# Changes to a minibinder against a YHS domain-containing protein

The target was a YHS domain-containing protein from Bacteroidota.

Target sequence: MKNLLYVALFLLSTQSFAQNSDFYTEKGYAVMGYDVVAYFDNHAVAGNKAKYSYKYDGVLFAFSTTENLNKFKADPKQYLPQYGGHCSYAMATKGSKVSPDPEVFEIRDGKLHLFHRKKGLENWLEEGPEKLRDQADKNWAKLTKKE

Starting binder sequence: QSLIEIQKEDVEENRERVKREFPEIFPQFDKLARAVLAHIDEISNESFLRMFEAYLDLKEAEDPSPEMYEEFEREVENNEEFKELVERVIRALQ

Folding the sequences together gives this model.
Amino acid sequence: MKNLLYVALFLLSTQSFAQNSDFYTEKGYAVMGYDVVAYFDNHAVAGNKAKYSYKYDGVLFAFSTTENLNKFKADPKQYLPQYGGHCSYAMATKGSKVSPDPEVFEIRDGKLHLFHRKKGLENWLEEGPEKLRDQADKNWAKLTKKE
Amino acid sequence: QSLIEIQKEDVEENRERVKREFPEIFPQFDKLARAVLAHIDEISNESFLRMFEAYLDLKEAEDPSPEMYEEFEREVENNEEFKELVERVIRALQ
């Protein structure tokens, strides 16, 4: 019993984390373990954490296929969600880190945007997504910059 | 890349960090790390994932409940593959 828990804690506590990571994570996984490459094929699908995980910049990503895992490994920056995966609408309007619903997204100008709920995506589209993106970009830069 | 492969990389990186930053405890850490790395491929990724997720629930909680600690202990205690790993690790350490 004592040795069993000791070895488990030894093994599991060796996890290296990005202490200053700006990604929204849950159980160490970005985007709640959804396949970030699949969004670019218009699919919101959970990855297979056991088979197709990959650590990037101290954060875990899960993929639904070997192909998508390999695509991410070859060029991670192409597939990373904007604003660490936090809600794009809240980032634009409030400058706040708000958790995403991984089922609510849009690809715009080759970039993945996530939203807290469908209403946030609706407002984003109605109010002018290019303008809001410019505002979200400014707010994100202020929030993640350390002086 | 499988979850076990990621875990092996984490152990190795932490081993190098401990060697650099805490040389006085490194020999004991290294002995345990080597024993674990020698046998970790003997457990399945799915079995490891169950323990891994239970651990992360504890680590991500600001104030883990007693029930969360009990869940982690159950996932470890009910993991027959991990129990075999631990027996082999203990034998390797004497």
């Amino acid at each position: 019993m004592k040795n069993l828990l000791y070895v488990a804690l030894f093994l599991l506590s060796t996890q290296s984390f990005a202490q200053n990571s700006d990604f929204y994570t849950e159980k160490g996984y970005a985007v709640m373990g959804y396949d970030v490459v699949a969004y670019f094929d218009n699919h919101a699908v959970a990855g297979n954490k056991a088979k197709y995980s990959y650590k990037y910049d101290g954060v875990l990503f899960a993929f639904s296929t070997t192909e998508n895992l390999n695509k991410f490994k070859a060029d991670p920056k192409q597939y990373l969600p904007q604003y660490g995966g936090h809600c794009s609408y809240a980032m634009a309007t409030k400058g706040s880190k708000v958790s995403p619903d991984p089922e609510v997204f849009e690809i715009r100008d080759g970039k993945l945007h996530l939203f807290h709920r469908k209403k946030g995506l609706e407002n984003w589209l109605e109010e002018g997504p290019e303008k809001l993106r410019d505002q979200a970009d400014k707010n994100w830069a202020k929030l993640t910059k350390k002086e | 890349q499988s979850l076990i492969e990621i875990q092996k990389e984490d152990v190795e990186e932490n081993r190098e960090r401990v060697k650099r930053e805490f040389p006085e405890i490194f020999p004991q850490f290294d002995k345990l790390a080597r024993a674990v790395l020698a046998h970790i491929d003997e457990i399945s990724n799915e079995s490891f994932l169950r323990m891994f997720e239970a651990y992360l629930d504890l680590k991500e909680a600001e104030d883990p409940s007693p029930e969360m600690y009990e869940e982690f202990e159950r996932e470890v205690e009910n993991n027959e593959e991990f129990k075999e790993l631990v027996e082999r690790v203990i034998r390797a350490l004497q």

Every structure and every verdict on binding here was predicted by computation, and none was measured.

## Step 1: p.Lys83Glu

With p.Lys83Glu, predicted binding held steady against the incumbent, which was the starting design and remained so. Lys83, in the binder's fifth helix, lay against target Leu4, and glutamate did the same. The contact probably relied on the aliphatic stem the two side chains share, whatever the charge at the tip.

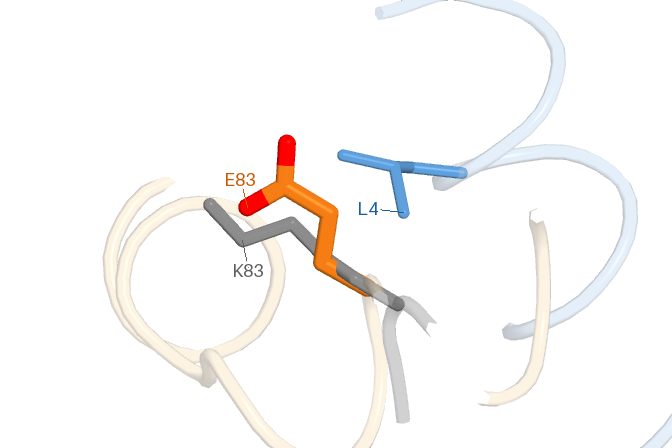
The p.Lys83Glu change beside target Leu4, with the old side chain in gray, the new one in orange and target residues in blue. Only one of the repeated predictions is pictured each time, with dashes for its possible hydrogen bonds; the text counts only contacts that most of the models share.

## Step 2: p.Glu53Asp

The p.Glu53Asp form was predicted to grip the target just as tightly, and was not kept. Glu53, in helix 3, had formed a salt bridge with target Lys49, whereas the shorter aspartate only grazed target Lys27. Binder Glu60 also let go of Lys27, while binder Gln7 added packing against target Gln15. The Lys49 bridge therefore seemed dispensable.

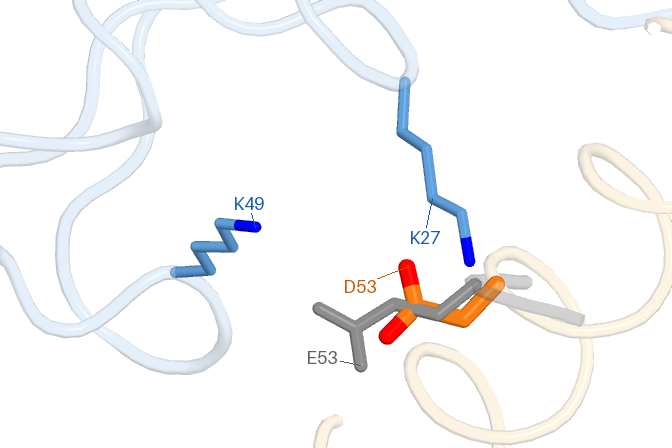
The p.Glu53Asp change with target Lys27 and Lys49.

## Step 3: p.Lys59Tyr

Modelled engagement of the target by the p.Lys59Tyr variant persisted unchanged, so the incumbent stayed. Lys59, in helix 3, had merely brushed target Phe17, and tyrosine found no lasting partner. The position was apparently too peripheral for a ring to help.

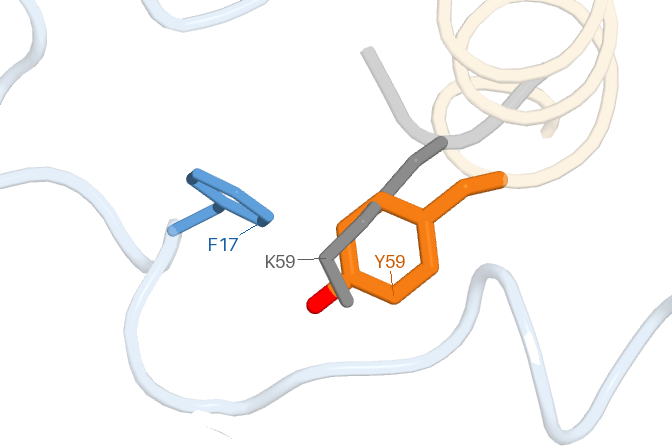
The p.Lys59Tyr change with target Phe17.

## Step 4: p.Leu32Tyr + p.Glu53Trp + p.Asp57Arg

According to the prediction, the p.Leu32Tyr + p.Glu53Trp + p.Asp57Arg variant bound worse than the incumbent, and it was dropped. Leu32, in helix 2, had rested against target Tyr6 and Phe10, while Glu53 and Asp57, in helix 3, had paired with target Lys49 and Lys27. The variant could not be placed reliably on the target. Removing two acids and putting arginine near a lysine was a plausible cause, but so was the added bulk, and no single change could be blamed.

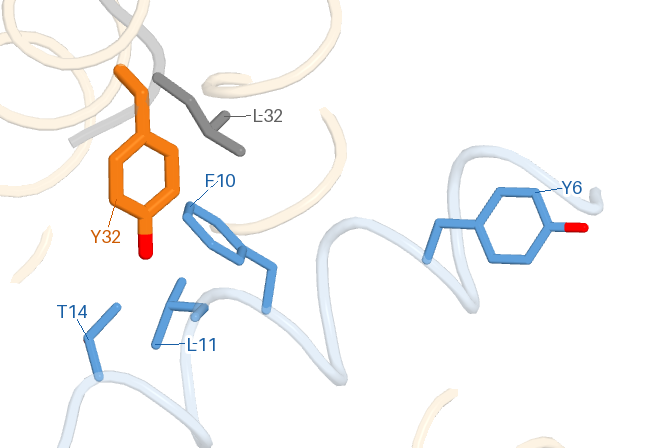
The p.Leu32Tyr change with target Tyr6, Phe10, Leu11 and Thr14.

## Step 5: p.Phe29Ile

With p.Phe29Ile, predicted binding deteriorated, and the change was discarded. Phe29, in helix 2, had leaned against target Phe10, one aromatic ring on another. With the smaller, β-branched isoleucine, the model settled on no trustworthy arrangement of the complex, so there were no new contacts to read.

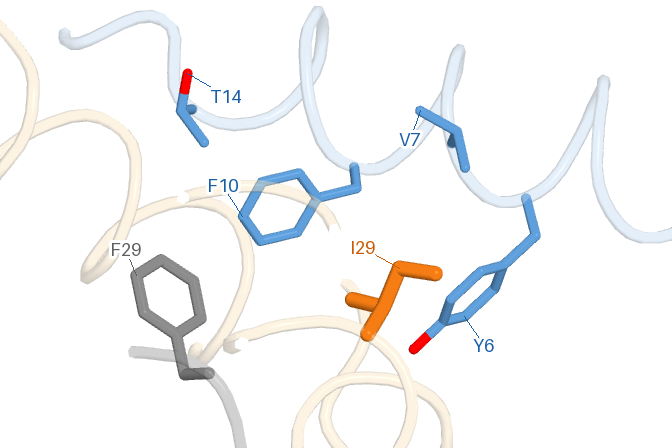
The p.Phe29Ile variant laid onto the earlier design's pose, with target Tyr6, Val7, Phe10 and Thr14.

## Step 6: p.Phe29Leu

The p.Phe29Leu form was also expected to grip less tightly, and was set aside. Leucine suits a helix better than isoleucine does, yet the placement was again uncertain. Hydrophobicity alone seemed insufficient here. The ring may have mattered for meeting target Phe10 or for supporting the binder's own fold.

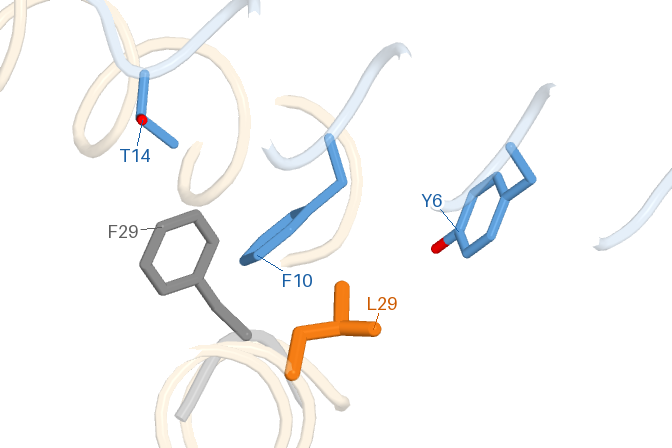
The p.Phe29Leu variant laid onto the earlier design's pose, with target Tyr6, Phe10 and Thr14.

## Step 7: p.Leu56Tyr

Predicted engagement by the p.Leu56Tyr variant intensified, and it became the incumbent. Leu56, in helix 3, had touched target Phe17 and Lys27. Tyrosine gave up Phe17 and lay across Lys27 and Gly28. Glycine leaves the backbone of a loop exposed, and a flat ring probably covered that surface and the neighboring lysine stem better than leucine could.

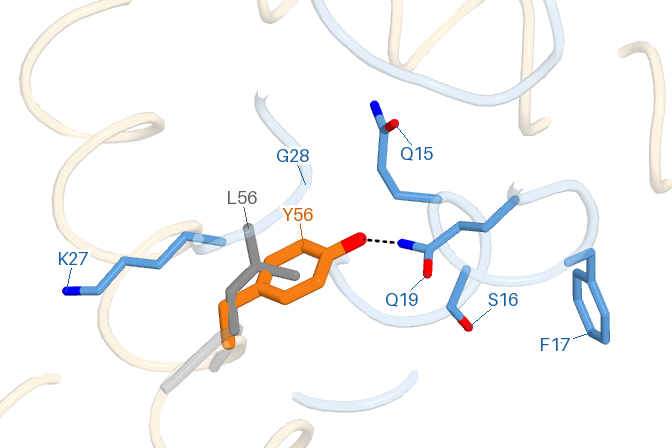
The p.Leu56Tyr change with target residues including Phe17, Lys27 and Gly28.

## Step 8: p.Leu3Met + p.Gln7Phe + p.Lys59Ser

According to the prediction, the p.Leu3Met + p.Gln7Phe + p.Lys59Ser variant bound no differently from the incumbent, and none of the three was carried forward from this step. In helix 1, Met3 kept the backbone hydrogen bond to target Ala50 and added packing there. Phe7 traded glutamine's hydrogen bonds with target Thr14 and the Leu11 backbone for contact with Leu9 and Ser13. Ser59 lacked even the lysine's faint contact with target Ser16 and Gln19.

The pose moved, with helix 1 gaining contacts at target Leu12 and Ser13 as helix 2 released Phe10. Gains and losses may have cancelled.

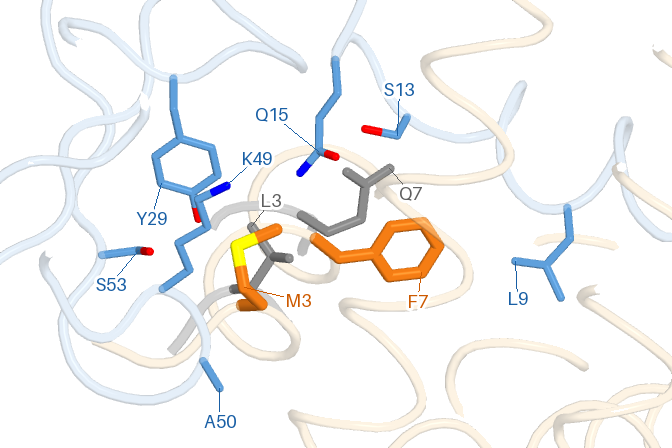
The p.Gln7Phe and p.Leu3Met changes with target residues including Leu9, Ser13 and Ala50.

## Step 9: p.Asn14Ile

With p.Asn14Ile, predicted binding deteriorated sharply, and the incumbent stood. Binder Asn14, in helix 1, had hydrogen-bonded to the backbone of target Thr14, which an isoleucine side chain cannot do. Ile14 instead met target Ala8 and Leu11 in a different pose. The amide may have helped hold this stretch of the target in register.

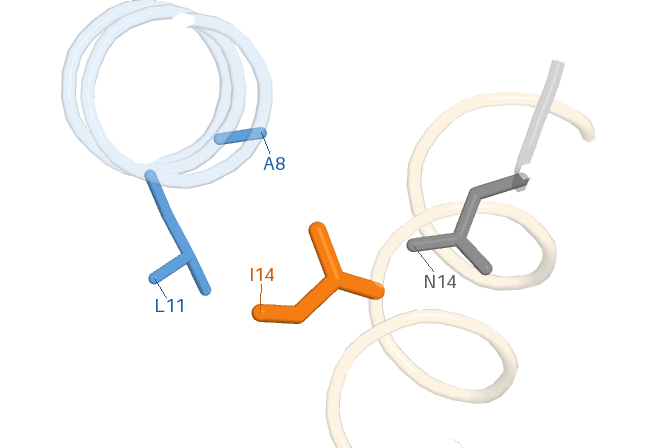
The p.Asn14Ile change, with the old binder laid onto the new pose, beside target Ala8 and Leu11.

## Step 10: p.Leu32Glu

The p.Leu32Glu form was computed to grip just as tightly as the incumbent, and was not adopted. Leu32 had contacted target Phe10. Glutamate kept that contact, reached target Tyr6 and hydrogen-bonded to it, while binder Glu46 lost touch with target Ala50. Since the position tolerated a charge, it was probably partly exposed.

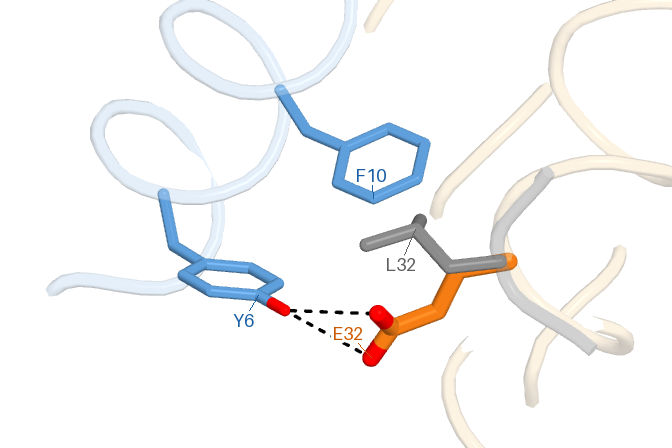
The p.Leu32Glu change with target Tyr6 and Phe10.

## Step 11: p.Gln1Leu

Modelled engagement by the p.Gln1Leu variant waned, and it was rejected. The binder's first residue, in the loop before helix 1, hydrogen-bonded backbone to backbone with Ser53 in a target strand, and leucine preserved that bond. The only loss was binder Leu49's contact with target Ala50, so the contacts explained little.

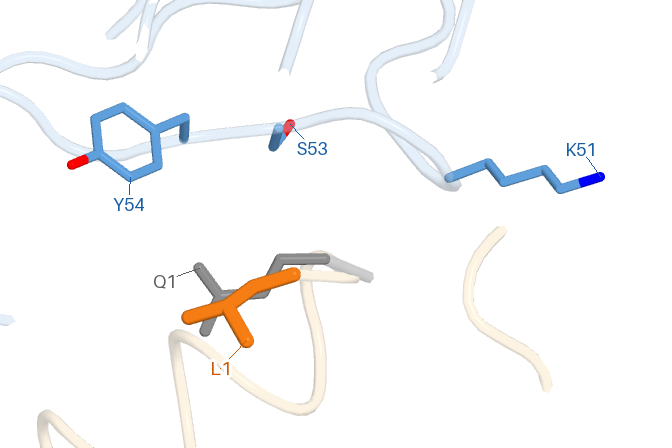
The p.Gln1Leu change with target Lys51, Ser53 and Tyr54.

## Step 12: p.Gln7Phe

According to the prediction, the p.Gln7Phe variant bound better than the incumbent, and it took over, with Tyr56 retained. Glutamine's hydrogen bonds to target Leu11 and Thr14 gave way to a ring against Ser13, and the pose adjusted as in step 8. Binder Asp10 now touched Ser13, Val11 met target Leu12, and Asn14 bonded to the Leu12 backbone. Binder Phe29, Leu32 and Val36 all left target Phe10, so even the Phe29 contact was not essential in this arrangement.

The benefit probably came from reseating the target's hydrophobic N-terminal stretch along helix 1. In step 8, p.Leu3Met, p.Lys59Ser or both had apparently masked it.

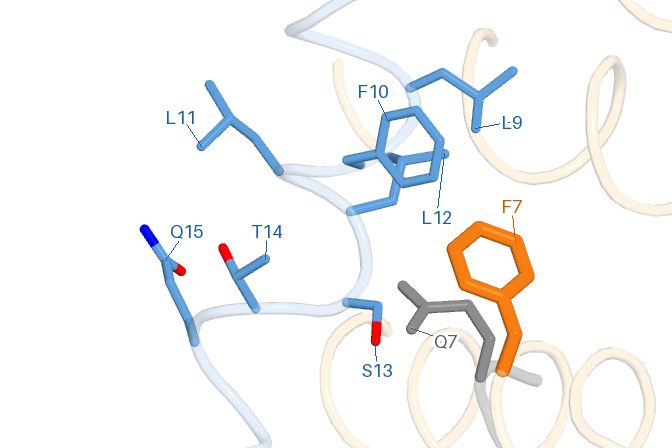
The p.Gln7Phe change with the target stretch from Leu9 to Gln15.

## Step 13: p.Ser2Thr + p.Ile6Val + p.Val86Met

With p.Ser2Thr + p.Ile6Val + p.Val86Met, predicted binding improved, and all three entered the incumbent. Thr2, like serine, only skimmed target Ala50 and Lys51. Val6, in helix 1, kept target Phe17 and Ser53 but lost isoleucine's reach to Tyr54 and Leu60. Val86, in helix 5, had touched target Leu5 and Tyr6, whereas methionine had no consistent partner.

Elsewhere, binder Leu3 settled against target Ala50, and binder Glu13 formed a salt bridge with target Lys55. Helix 1 may have sat more favorably along the strand, but the credit could not be divided among the changes.

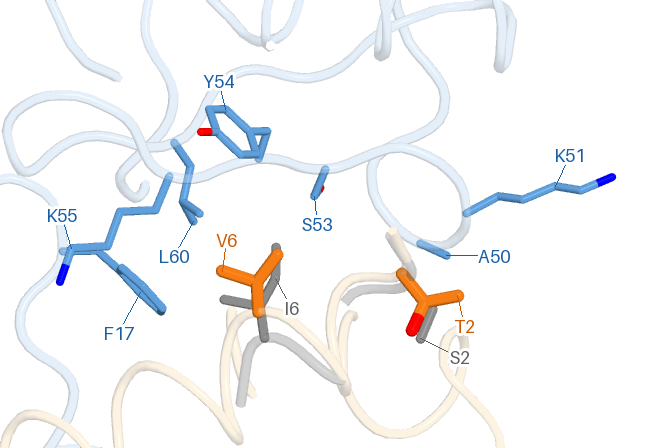
The p.Ile6Val and p.Ser2Thr changes with target residues including Phe17, Ala50, Lys51, Ser53, Tyr54 and Leu60.

## Step 14: p.Gln1Ile

The p.Gln1Ile form was predicted to grip far less tightly, and was discarded. The backbone bond to target Ser53 again survived, leaving the contacts with no explanation to offer. Since both leucine and isoleucine had fared worse, a polar side chain may suit this chain end better than an aliphatic one.

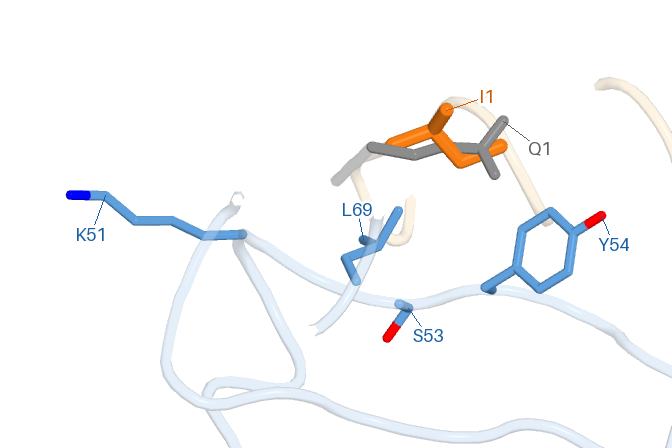
The p.Gln1Ile change with target Lys51, Ser53, Tyr54 and Leu69.

## Step 15: p.Met86Lys

Computed engagement by the p.Met86Lys variant waned, so methionine stayed. Met86 had had no regular target contact, while lysine reached target Met1 and Leu4. Binder Leu32 and Tyr55 also picked up target Leu11 and Leu9, and binder Glu46 lost target Ala50. The added contacts brought no benefit, perhaps because a charge was unwelcome where valine and methionine had served.

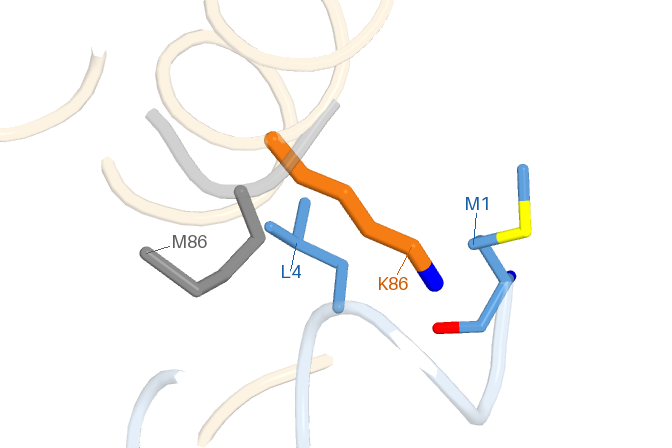
The p.Met86Lys change, with the old binder laid onto the new pose, beside target Met1 and Leu4.

## Step 16: p.Tyr56Leu

According to the prediction, the p.Tyr56Leu variant bound worse than the incumbent, and tyrosine was retained. Leucine still touched target Lys27 but no longer covered Gly28, and the Glu13 bridge to target Lys55 and the Glu46 contact with target Ala50 disappeared. New contacts from binder Leu3, Phe7 and Glu60 did not compensate. This reversal of step 7 supported the value of the ring in a second background.

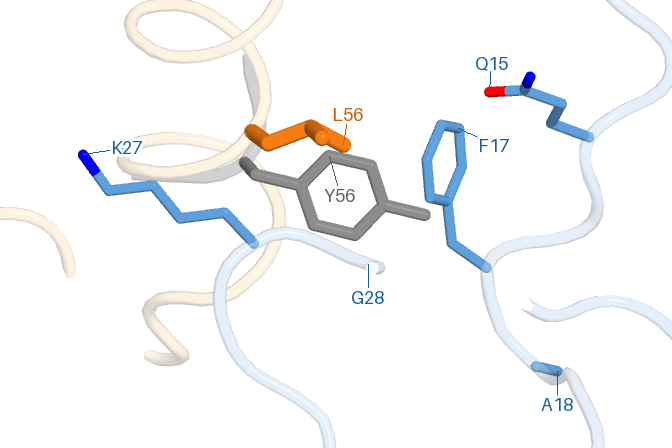
The p.Tyr56Leu change with target residues including Phe17, Lys27 and Gly28.

## The resulting design

The best design was that of step 13, carrying p.Ser2Thr + p.Ile6Val + p.Gln7Phe + p.Leu56Tyr + p.Val86Met. It was predicted to bind far better than the start, with a confidently modelled interface.

Final binder sequence: QTLIEVFKEDVEENRERVKREFPEIFPQFDKLARAVLAHIDEISNESFLRMFEAYYDLKEAEDPSPEMYEEFEREVENNEEFKELMERVIRALQ

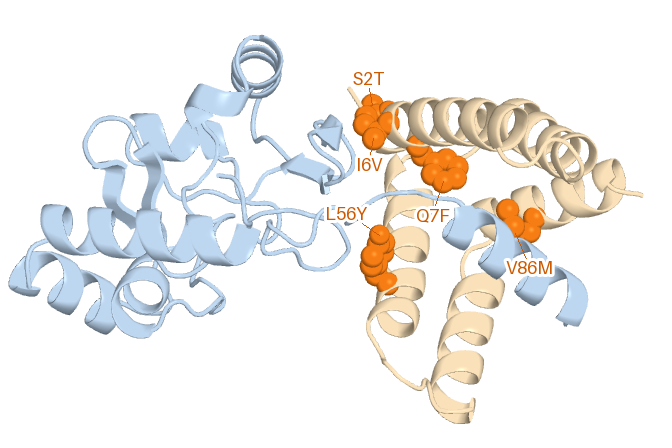
The whole final complex, with the target in pale blue, the binder in pale orange and the side chains that differ from the start as orange spheres.

## What the target wanted from a binder

The predictions favored an interface carried by the binder's N-terminus, helix 1 and helix 3. Binder Gln1 and Leu3 made backbone bonds to target Ser53 and Ala50. Hydrophobic Val6 and Phe52 met target Phe17, with Phe52 also reaching Leu60, while binder Asn45, Glu46 and Leu49 gathered around Ala50. The best-supported side chain was tyrosine at binder position 56, over target Lys27 and Gly28.

Acidic binder residues answered the target's lysines: Asp10 and Glu13 at Lys55, Glu53 at Lys49, and Asp57 at Lys27, whose backbone also bonded to Glu60. Phenylalanine at binder position 7 was favored too, though perhaps indirectly, since it made no steady contact in the final model.

The predictions argued against leucine or isoleucine at binder positions 1 and 29, isoleucine at 14, lysine at 86, and the combination of Tyr32, Trp53 and Arg57. The single changes at 32, 53, 59 and 83 made little difference. Extra contacts with the target's hydrophobic N-terminal stretch were a poor guide to predicted binding, and the final interface did without them.